# Editing a minibinder against a Microviridae nonstructural protein

The target is a nonstructural protein from Microviridae sp.

Target sequence: MKHGIYSVYDSAIEAYLRPFPAPADGAAIRSFQDEVLTPDSPMNQHPEHYSLFKVSTFDDASGEMQKELPIVLAKAHEIMAHAKNQIINIEEKRQGAQ

Starting binder sequence: MTVEELKAEYEEVKEEYLEMSENGEEPSDELIKKAHKVQLAIAFGPDDENKDEFQEIKAEYQELLQ

Predicted complex (target, then binder):
Amino acid sequence: MKHGIYSVYDSAIEAYLRPFPAPADGAAIRSFQDEVLTPDSPMNQHPEHYSLFKVSTFDDASGEMQKELPIVLAKAHEIMAHAKNQIINIEEKRQGAQ
Amino acid sequence: MTVEELKAEYEEVKEEYLEMSENGEEPSDELIKKAHKVQLAIAFGPDDENKDEFQEIKAEYQELLQ
Repeated sequence: MKHGIYSVYDSAIEAYLRPFPAPADGAAIRSFQDEVLTPDSPMNQHPEHYSLFKVSTFDDASGEMQKELPIVLAKAHEIMAHAKNQIINIEEKRQGAQ
Repeated sequence: MTVEELKAEYEEVKEEYLEMSENGEEPSDELIKKAHKVQLAIAFGPDDENKDEFQEIKAEYQELLQ
């Protein structure tokens, strides 16, 4: 079975943070979104510095990490912008329900 | 990195990746390094006047790796 290996790149320090596995890209993206939306997280405080990458694939049959081209999966500032728009839409619905 | 530099770097990555794939080879360390440079420019590039061009390259890159 193959497992995606993911990491958040921090552009302020020009480095990838500690890598983590996830069962699918969507799971890694959701974990990143949860962190970005956590008020005390640096990713919430400075979203312009953080993006989620898939950096490798781990094969649990061989123990090998595959050489592959990295790909950006999500940007923290886009997650913040989307969440802000959802809050605005909720407020409009509450007012319109009257 | 300028949009012209990004486009040029991306075209190099695309050419090398297609050649590597055609030959059934693994990507070289040099190719991975170039691809990383392109991906960083996409991930942290400007959000303003060049955004559409950066998004086009991002979409092409994702399609290429399918």

All structures and binding effects here are computed, and none has been tested experimentally.

## p.Asp29Trp and p.His36Pro

The starting binder is our first template, meaning the best design so far. In its second helix, Asp29 forms a salt bridge with target Lys67, while His36 hydrogen-bonds to target Tyr16 and rests against that ring and Pro70.

Benchmarked against the template, this mutant ranks lower for predicted binding. It has no reliable pose, so the contacts cannot say why. Plausibly, tryptophan forfeits the charge pair and proline distorts the helix.

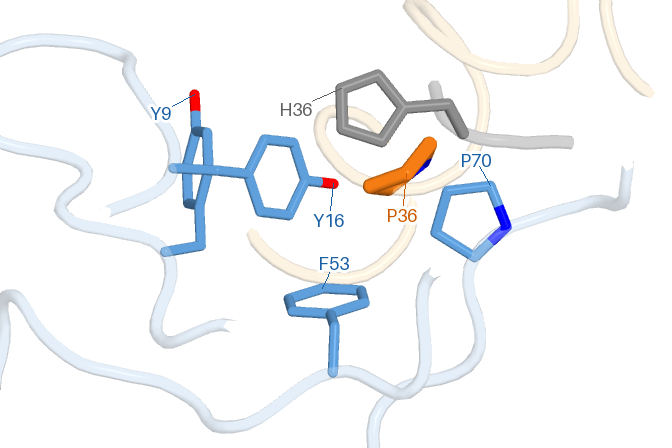
The p.His36Pro edit, with the old side chain gray, the new one orange, and target Tyr9, Tyr16, Phe53 and Pro70 blue. In every panel, a dashed line is a polar contact in that particular model; the description keeps to bonds found in a majority of the models.

## p.Asp29Asn and p.Leu65Tyr

Binder Asp29, the partner of target Lys67, becomes a neutral amide. Leu65, which lies in helix 3 against target Leu69 and Ile71, becomes aromatic.

The edits leave a weaker predicted binder, with no dependable placement. Losing the charge or crowding the hydrophobic contact could each be responsible.

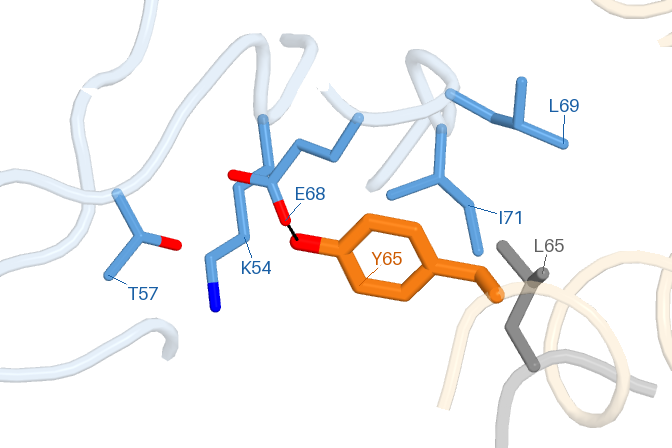
The p.Leu65Tyr edit near target Glu68, Leu69 and Ile71.

## p.Pro27Gly and p.Ile42Lys

Binder loop residue Pro27 lies along target Lys67, Glu68 and Leu69, with a backbone hydrogen bond to Lys67. In helix 2, the backbone of Ile42 bonds to target Lys75.

This mutant is predicted to bind less strongly, and its contacts are uncertain. Glycine may loosen a loop that proline holds in shape, and the new lysine may repel target Lys75.

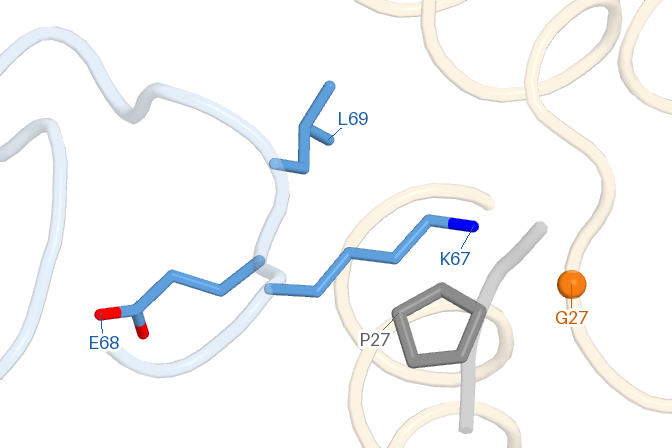
The p.Pro27Gly edit beside target Lys67, Glu68 and Leu69.

## p.Glu26Asp and p.Ala43Gly

Both edits remove a carbon. Glu26 in the binder's loop only grazes target Lys67, while Ala43 in helix 2 sits against target Phe53 and Val72.

The computed verdict is essentially unchanged binding, so the template stays. Asp26 has no lasting contact, and Gly43 trades the methyl packing for a backbone hydrogen bond to target Ser51. That gain may offset the loss.

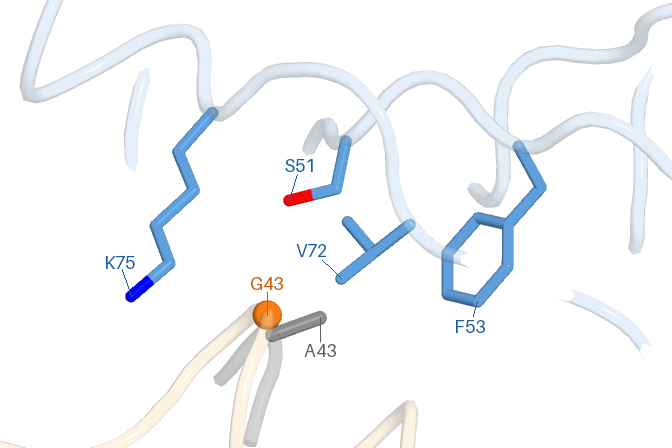
The p.Ala43Gly edit among target Ser51, Phe53, Val72 and Lys75.

## p.Asp29Trp and p.Leu40Trp

Two tryptophans enter helix 2, replacing Asp29, which pairs with target Lys67, and Leu40, which leans on target Tyr9.

The pair appears detrimental to modelled binding. No trustworthy pose emerges, but the missing salt bridge and the bulk of the indole rings are both reasonable suspects.

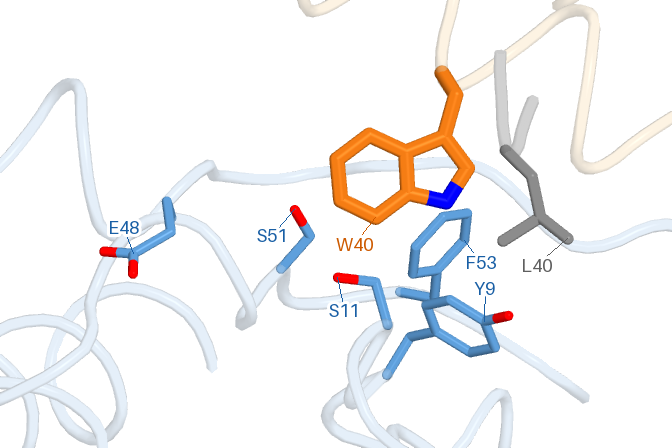
The p.Leu40Trp edit near target Tyr9, Ser51 and Phe53.

## p.His36Phe and p.Ala43Asp

Binder His36, which meets target Tyr16 and Pro70, takes a nonpolar ring. Binder Ala43, against target Phe53 and Val72, takes a negative charge.

Against the template, the mutant ranks lower for predicted binding and cannot be placed reliably. Phenylalanine's side chain cannot keep the hydrogen bond to Tyr16, and burying aspartate against nonpolar groups is probably costly.

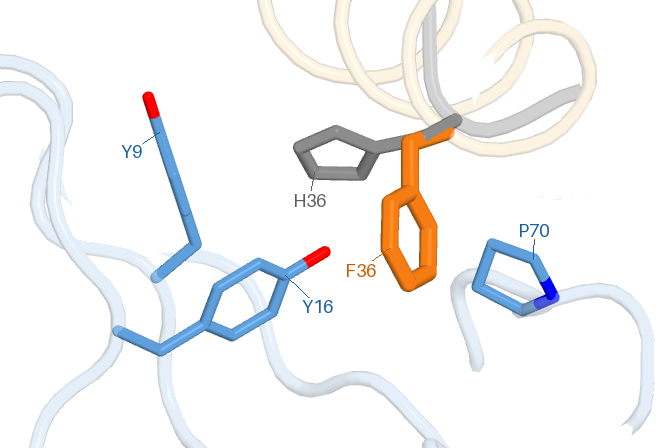
The p.His36Phe edit, laid onto the template's pose, with target Tyr9, Tyr16 and Pro70.

## p.Gln39Ser and p.Tyr61Phe

Gln39 in helix 2 touches target Phe53 and Ile71 and hydrogen-bonds to the Val72 backbone. Tyr61 in helix 3 touches target Leu69 and Ile71 and bonds to the Pro70 backbone.

These edits leave the binder weaker in the prediction, with its pose unresolved. Serine has less reach and phenylalanine lacks the hydroxyl, so both bonds to the target's main chain may be lost.

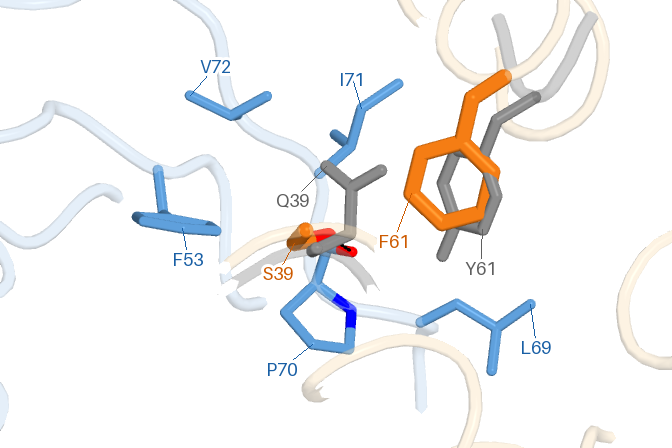
The p.Gln39Ser and p.Tyr61Phe edits with target Phe53 and Leu69 through Val72.

## p.Leu31Met and p.His36Met

Methionine replaces two helix 2 residues: Leu31, which contacts target Leu69, and His36, which contacts target Tyr16 and Pro70.

The mutant is expected to bind less strongly, and its geometry is uncertain. Methionine is flexible and a poor hydrogen-bond partner, so the polar link to Tyr16 may again be missed.

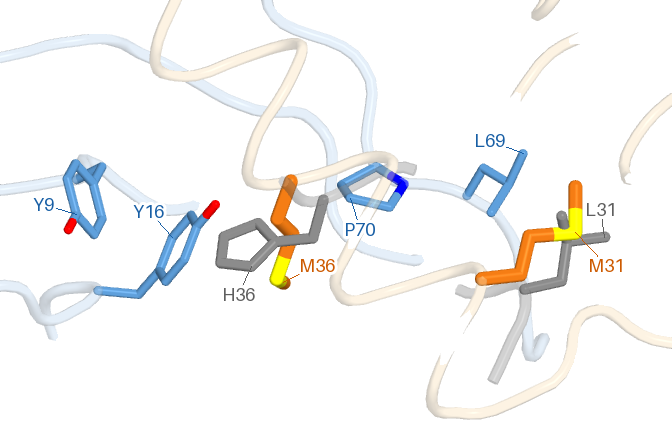
The p.Leu31Met and p.His36Met edits with target Tyr9, Tyr16, Leu69 and Pro70.

## p.Ile32Leu and p.Leu40Asn

In helix 2, Ile32 rests on target Lys67 and Leu40 on target Tyr9. One edit moves a branch point, and the other introduces an amide.

The verdict is reduced predicted binding, without a pose firm enough to interpret. Asparagine may cover the tyrosine ring poorly, though the subtler edit could matter too.

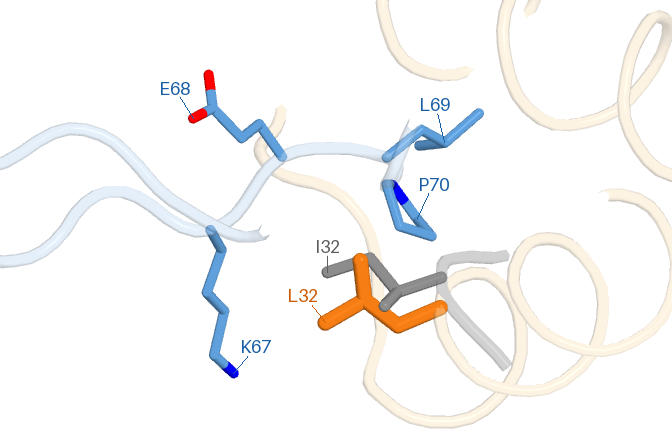
The p.Ile32Leu edit alongside target Lys67 through Pro70.

## p.Gln39Glu and p.Leu40Tyr

Binder Gln39, which bonds to the target's Val72 backbone beside Phe53 and Ile71, becomes an acid. Binder Leu40, on target Tyr9, becomes aromatic.

The combination appears detrimental to computed binding and yields no convincing arrangement. Charged glutamate cannot donate a hydrogen bond as glutamine does, and tyrosine may be too large here.

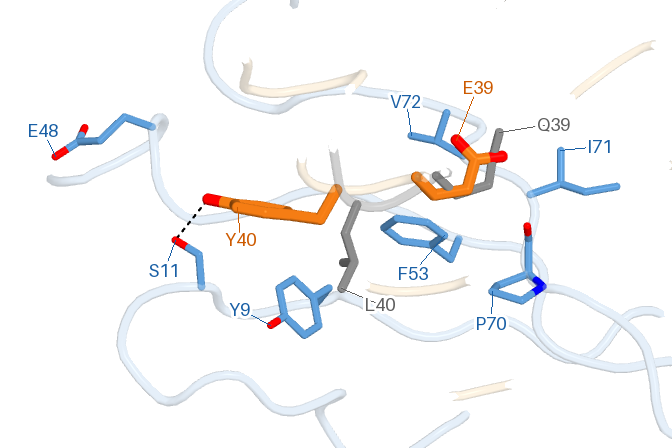
The p.Gln39Glu and p.Leu40Tyr edits near target Tyr9, Phe53, Ile71 and Val72.

## p.Glu26Ser and p.Tyr61His

Binder Glu26 just brushes target Lys67, whereas binder Tyr61 covers target Leu69 and Ile71 and bonds to the Pro70 backbone.

Compared with the template, this mutant ranks lower for modelled binding. Its contacts are unknown, but the smaller, more polar histidine probably cannot match tyrosine's reach or packing.

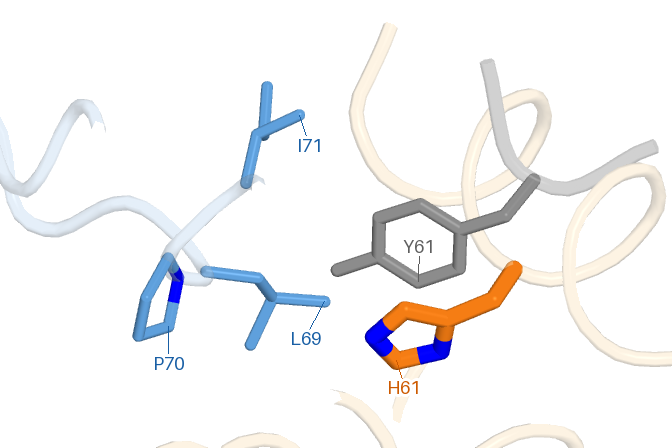
The p.Tyr61His edit facing target Leu69, Pro70 and Ile71.

## p.Val13Thr and p.Tyr61Trp

Val13 in helix 1, in marginal contact with target Leu69, turns polar. Binder Tyr61, over target Leu69 through Ile71, gets a larger ring.

The edits leave a weaker predicted binder with no settled pose, so the starting design remains the template. Together with phenylalanine and histidine, tryptophan suggests that aromaticity alone is insufficient at position 61, although each comes with a second edit.

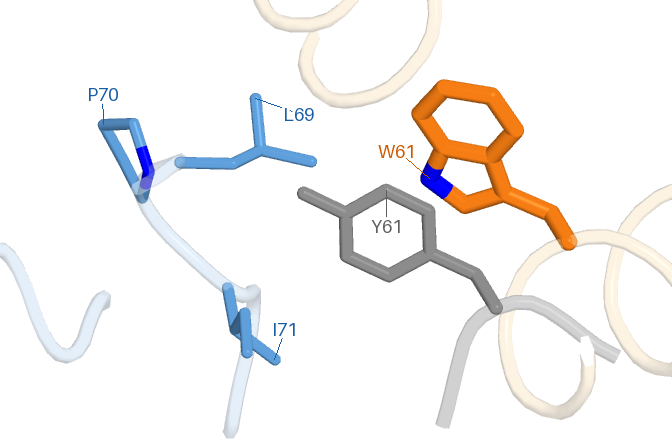
The p.Tyr61Trp edit facing target Leu69, Pro70 and Ile71.

## p.Tyr10Phe and p.His36Gln

Tyr10 in helix 1 has no persistent target contact. Binder His36 hydrogen-bonds to target Tyr16 and touches both it and Pro70.

This mutant is predicted to bind far more strongly and becomes the template. Gln36 keeps the bond and packing with Tyr16 but releases Pro70, which binder Tyr61 now presses against. Glutamine may supply the polar group that proline, phenylalanine and methionine lack while fitting better than histidine. Phe10 stays off the interface, but could contribute through the binder's fold.

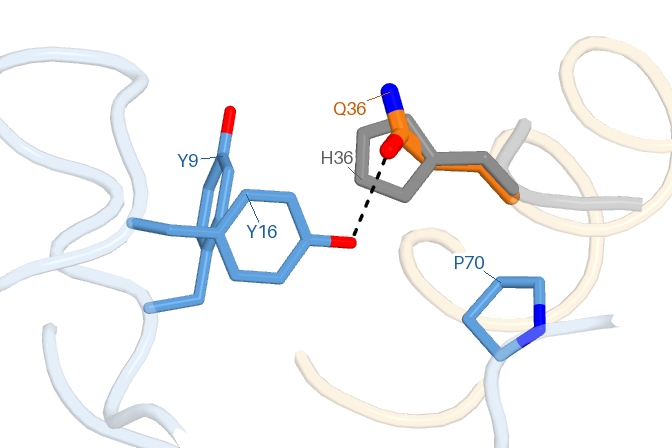
The p.His36Gln edit with target Tyr9, Tyr16 and Pro70.

## p.Ala43Glu and p.Gln62Arg

Long, charged side chains replace binder Ala43, against target Phe53 and Val72, and helix 3 residue Gln62, against target Ile71.

The computed verdict is greatly reduced binding, with no credible pose. As with aspartate, an acid at position 43 probably suits its nonpolar neighbors poorly, though arginine may share the blame.

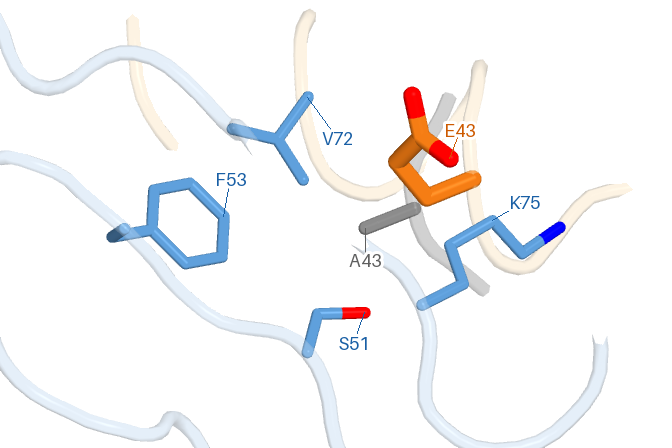
The p.Ala43Glu edit among target Ser51, Phe53, Val72 and Lys75.

## p.Glu11Arg and p.Lys58Leu

Glu11 in helix 1 makes no regular contact with the target, and Lys58 in helix 3 only skims target Lys75.

The pair appears beneficial to predicted binding, and both edits join the template. Leu58 settles against target Ile71 and Val72, while binder Gln39 loses its contact with target Phe53. Added hydrophobic packing and one less positive charge near Lys75 could explain the gain. Arg11 does not engage the target, but an indirect effect remains possible.

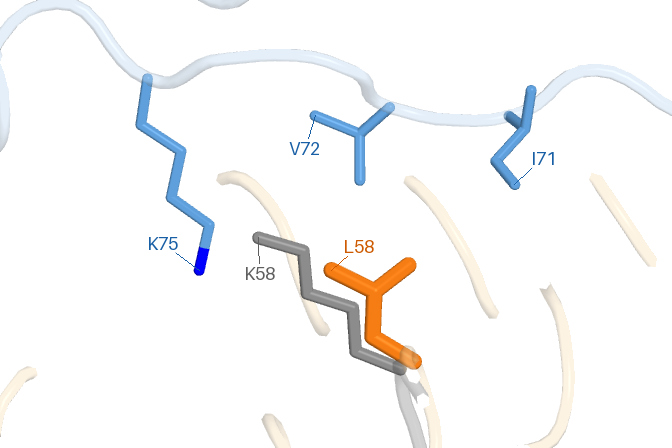
The p.Lys58Leu edit beside target Ile71, Val72 and Lys75.

## p.Pro27Val and p.Leu40Arg

In this template, binder Pro27 lies along target Lys67 through Leu69, and binder Leu40 touches target Tyr9 and Phe53.

The edits leave the binder weaker in the prediction and are dropped. Yet both new residues keep those contacts, and Arg40 adds a hydrogen bond to target Tyr16. Binder Glu26, Gln36 and Gln39 also pick up target Lys67, Pro70 and Phe53, respectively. The contacts don't explain the decline; a looser loop or a partly buried charge might.

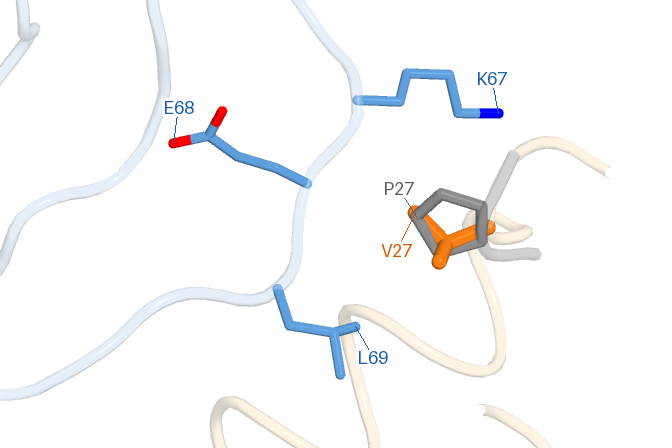
The p.Pro27Val edit beside target Lys67, Glu68 and Leu69.

## p.Glu26Asp and p.Ser28Ile

These binder loop residues flank Pro27, and each makes only glancing contact with target Lys67.

Benchmarked against the template, the mutant ranks far lower for predicted binding. Asp26 has no stable contact, binder Ile28 and Asp29 pack against target Lys67, and binder Gln36 reaches target Leu69 and Pro70. However, binder Pro27 loses target Lys67 and Glu68, and binder Tyr17 loses target Leu69. Isoleucine may be unseating the loop, since p.Glu26Asp seems tolerated in its earlier pairing, albeit on another template.

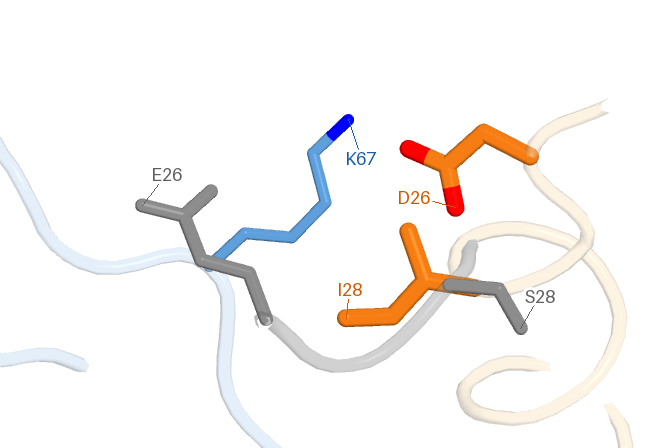
The p.Glu26Asp and p.Ser28Ile edits around target Lys67.

## p.Gln55Asp and p.Leu58Gln

In helix 3, Gln55 lightly touches target Lys75 and Glu78, and the recently added Leu58 lies against target Ile71 and Val72.

This mutant is expected to bind more strongly, and it becomes the template. Gln58 exchanges leucine's packing for a hydrogen bond to the target's Val72 backbone, while Asp55 holds no steady contact. Satisfying that strand's backbone may be worth more than covering its side chains, although the two edits are not separated.

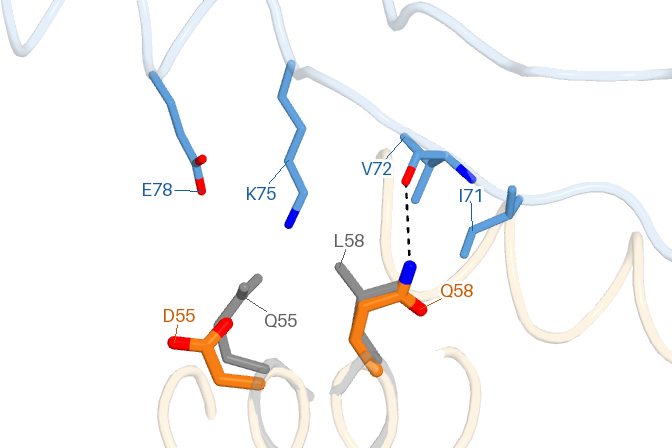
The p.Gln55Asp and p.Leu58Gln edits with target Ile71, Val72, Lys75 and Glu78.

## p.Phe44Gly and p.Tyr61Asp

Phe44 in helix 2 nestles among target Tyr9, Ser11, His49, Tyr50 and Ser51. Binder Tyr61 spans target Leu69 through Ile71 and bonds to the Pro70 backbone.

The verdict is sharply reduced predicted binding, and the template stays. Gly44 scarcely reaches target His77, Asp61 disengages, and the binder shifts. Its Val13, Tyr17 and Glu26 gain target Leu69, Glu68 and Lys67, respectively, but its Pro27 loses target Leu69 and its Ala43 loses target Phe53 and Val72. One or both rings probably anchor the pose.

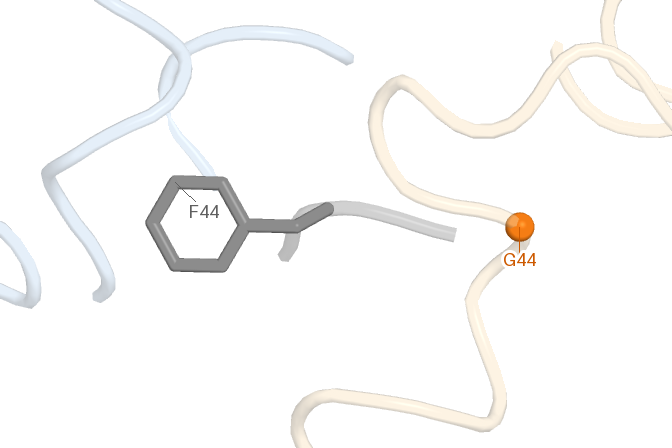
The p.Phe44Gly edit, with the old binder laid onto the new pose and no target residue close enough to draw.

## The final design and the target's preferences

The best design is the mutant from p.Gln55Asp and p.Leu58Gln. Relative to the start, it carries p.Tyr10Phe, p.Glu11Arg, p.His36Gln, p.Gln55Asp and p.Lys58Gln. Its predicted binding is far better, and its interface is modelled with confidence.

Final binder sequence: MTVEELKAEFREVKEEYLEMSENGEEPSDELIKKAQKVQLAIAFGPDDENKDEFDEIQAEYQELLQ

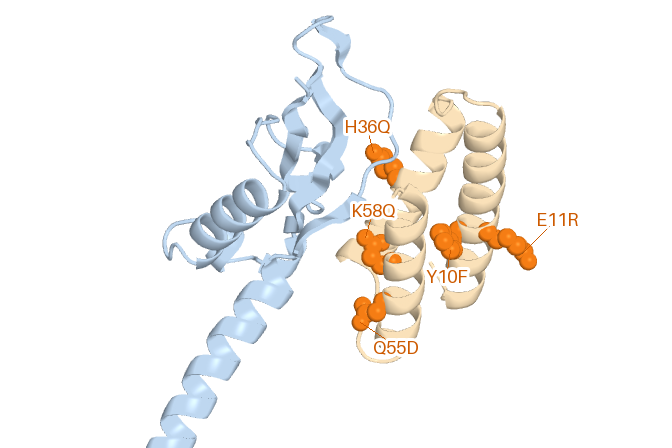
The final complex, with the target pale blue, the binder pale orange, and side chains that differ from the start as orange spheres.

The predictions favor a binder that combines hydrophobic cover of target Leu69 and Ile71 with hydrogen bonds to the adjacent backbone. Binder Tyr17, Pro27, Leu31, Ala35, Tyr61 and Leu65 surround Leu69. Tyrosine at 61 also bonds to target Pro70, and glutamines at 39 and 58 bond to target Val72.

Along helix 2, they favor glutamine at 36 for target Tyr16, leucine at 40 for target Tyr9 and Phe53, a small uncharged residue at 43, and phenylalanine at 44 for the patch around target Tyr9 and Tyr50. Charges fit where they have partners: in the final model, binder Asp29 pairs with target Lys67 and binder Lys51 with target Glu78.

The predictions argue against acids at binder positions 39 and 43, nonpolar residues at 36, larger or polar residues at 40, added bulk at 28, and replacing Pro27, Asp29, Phe44 or Tyr61. Because every mutant carries two edits, these preferences for individual positions remain inferences.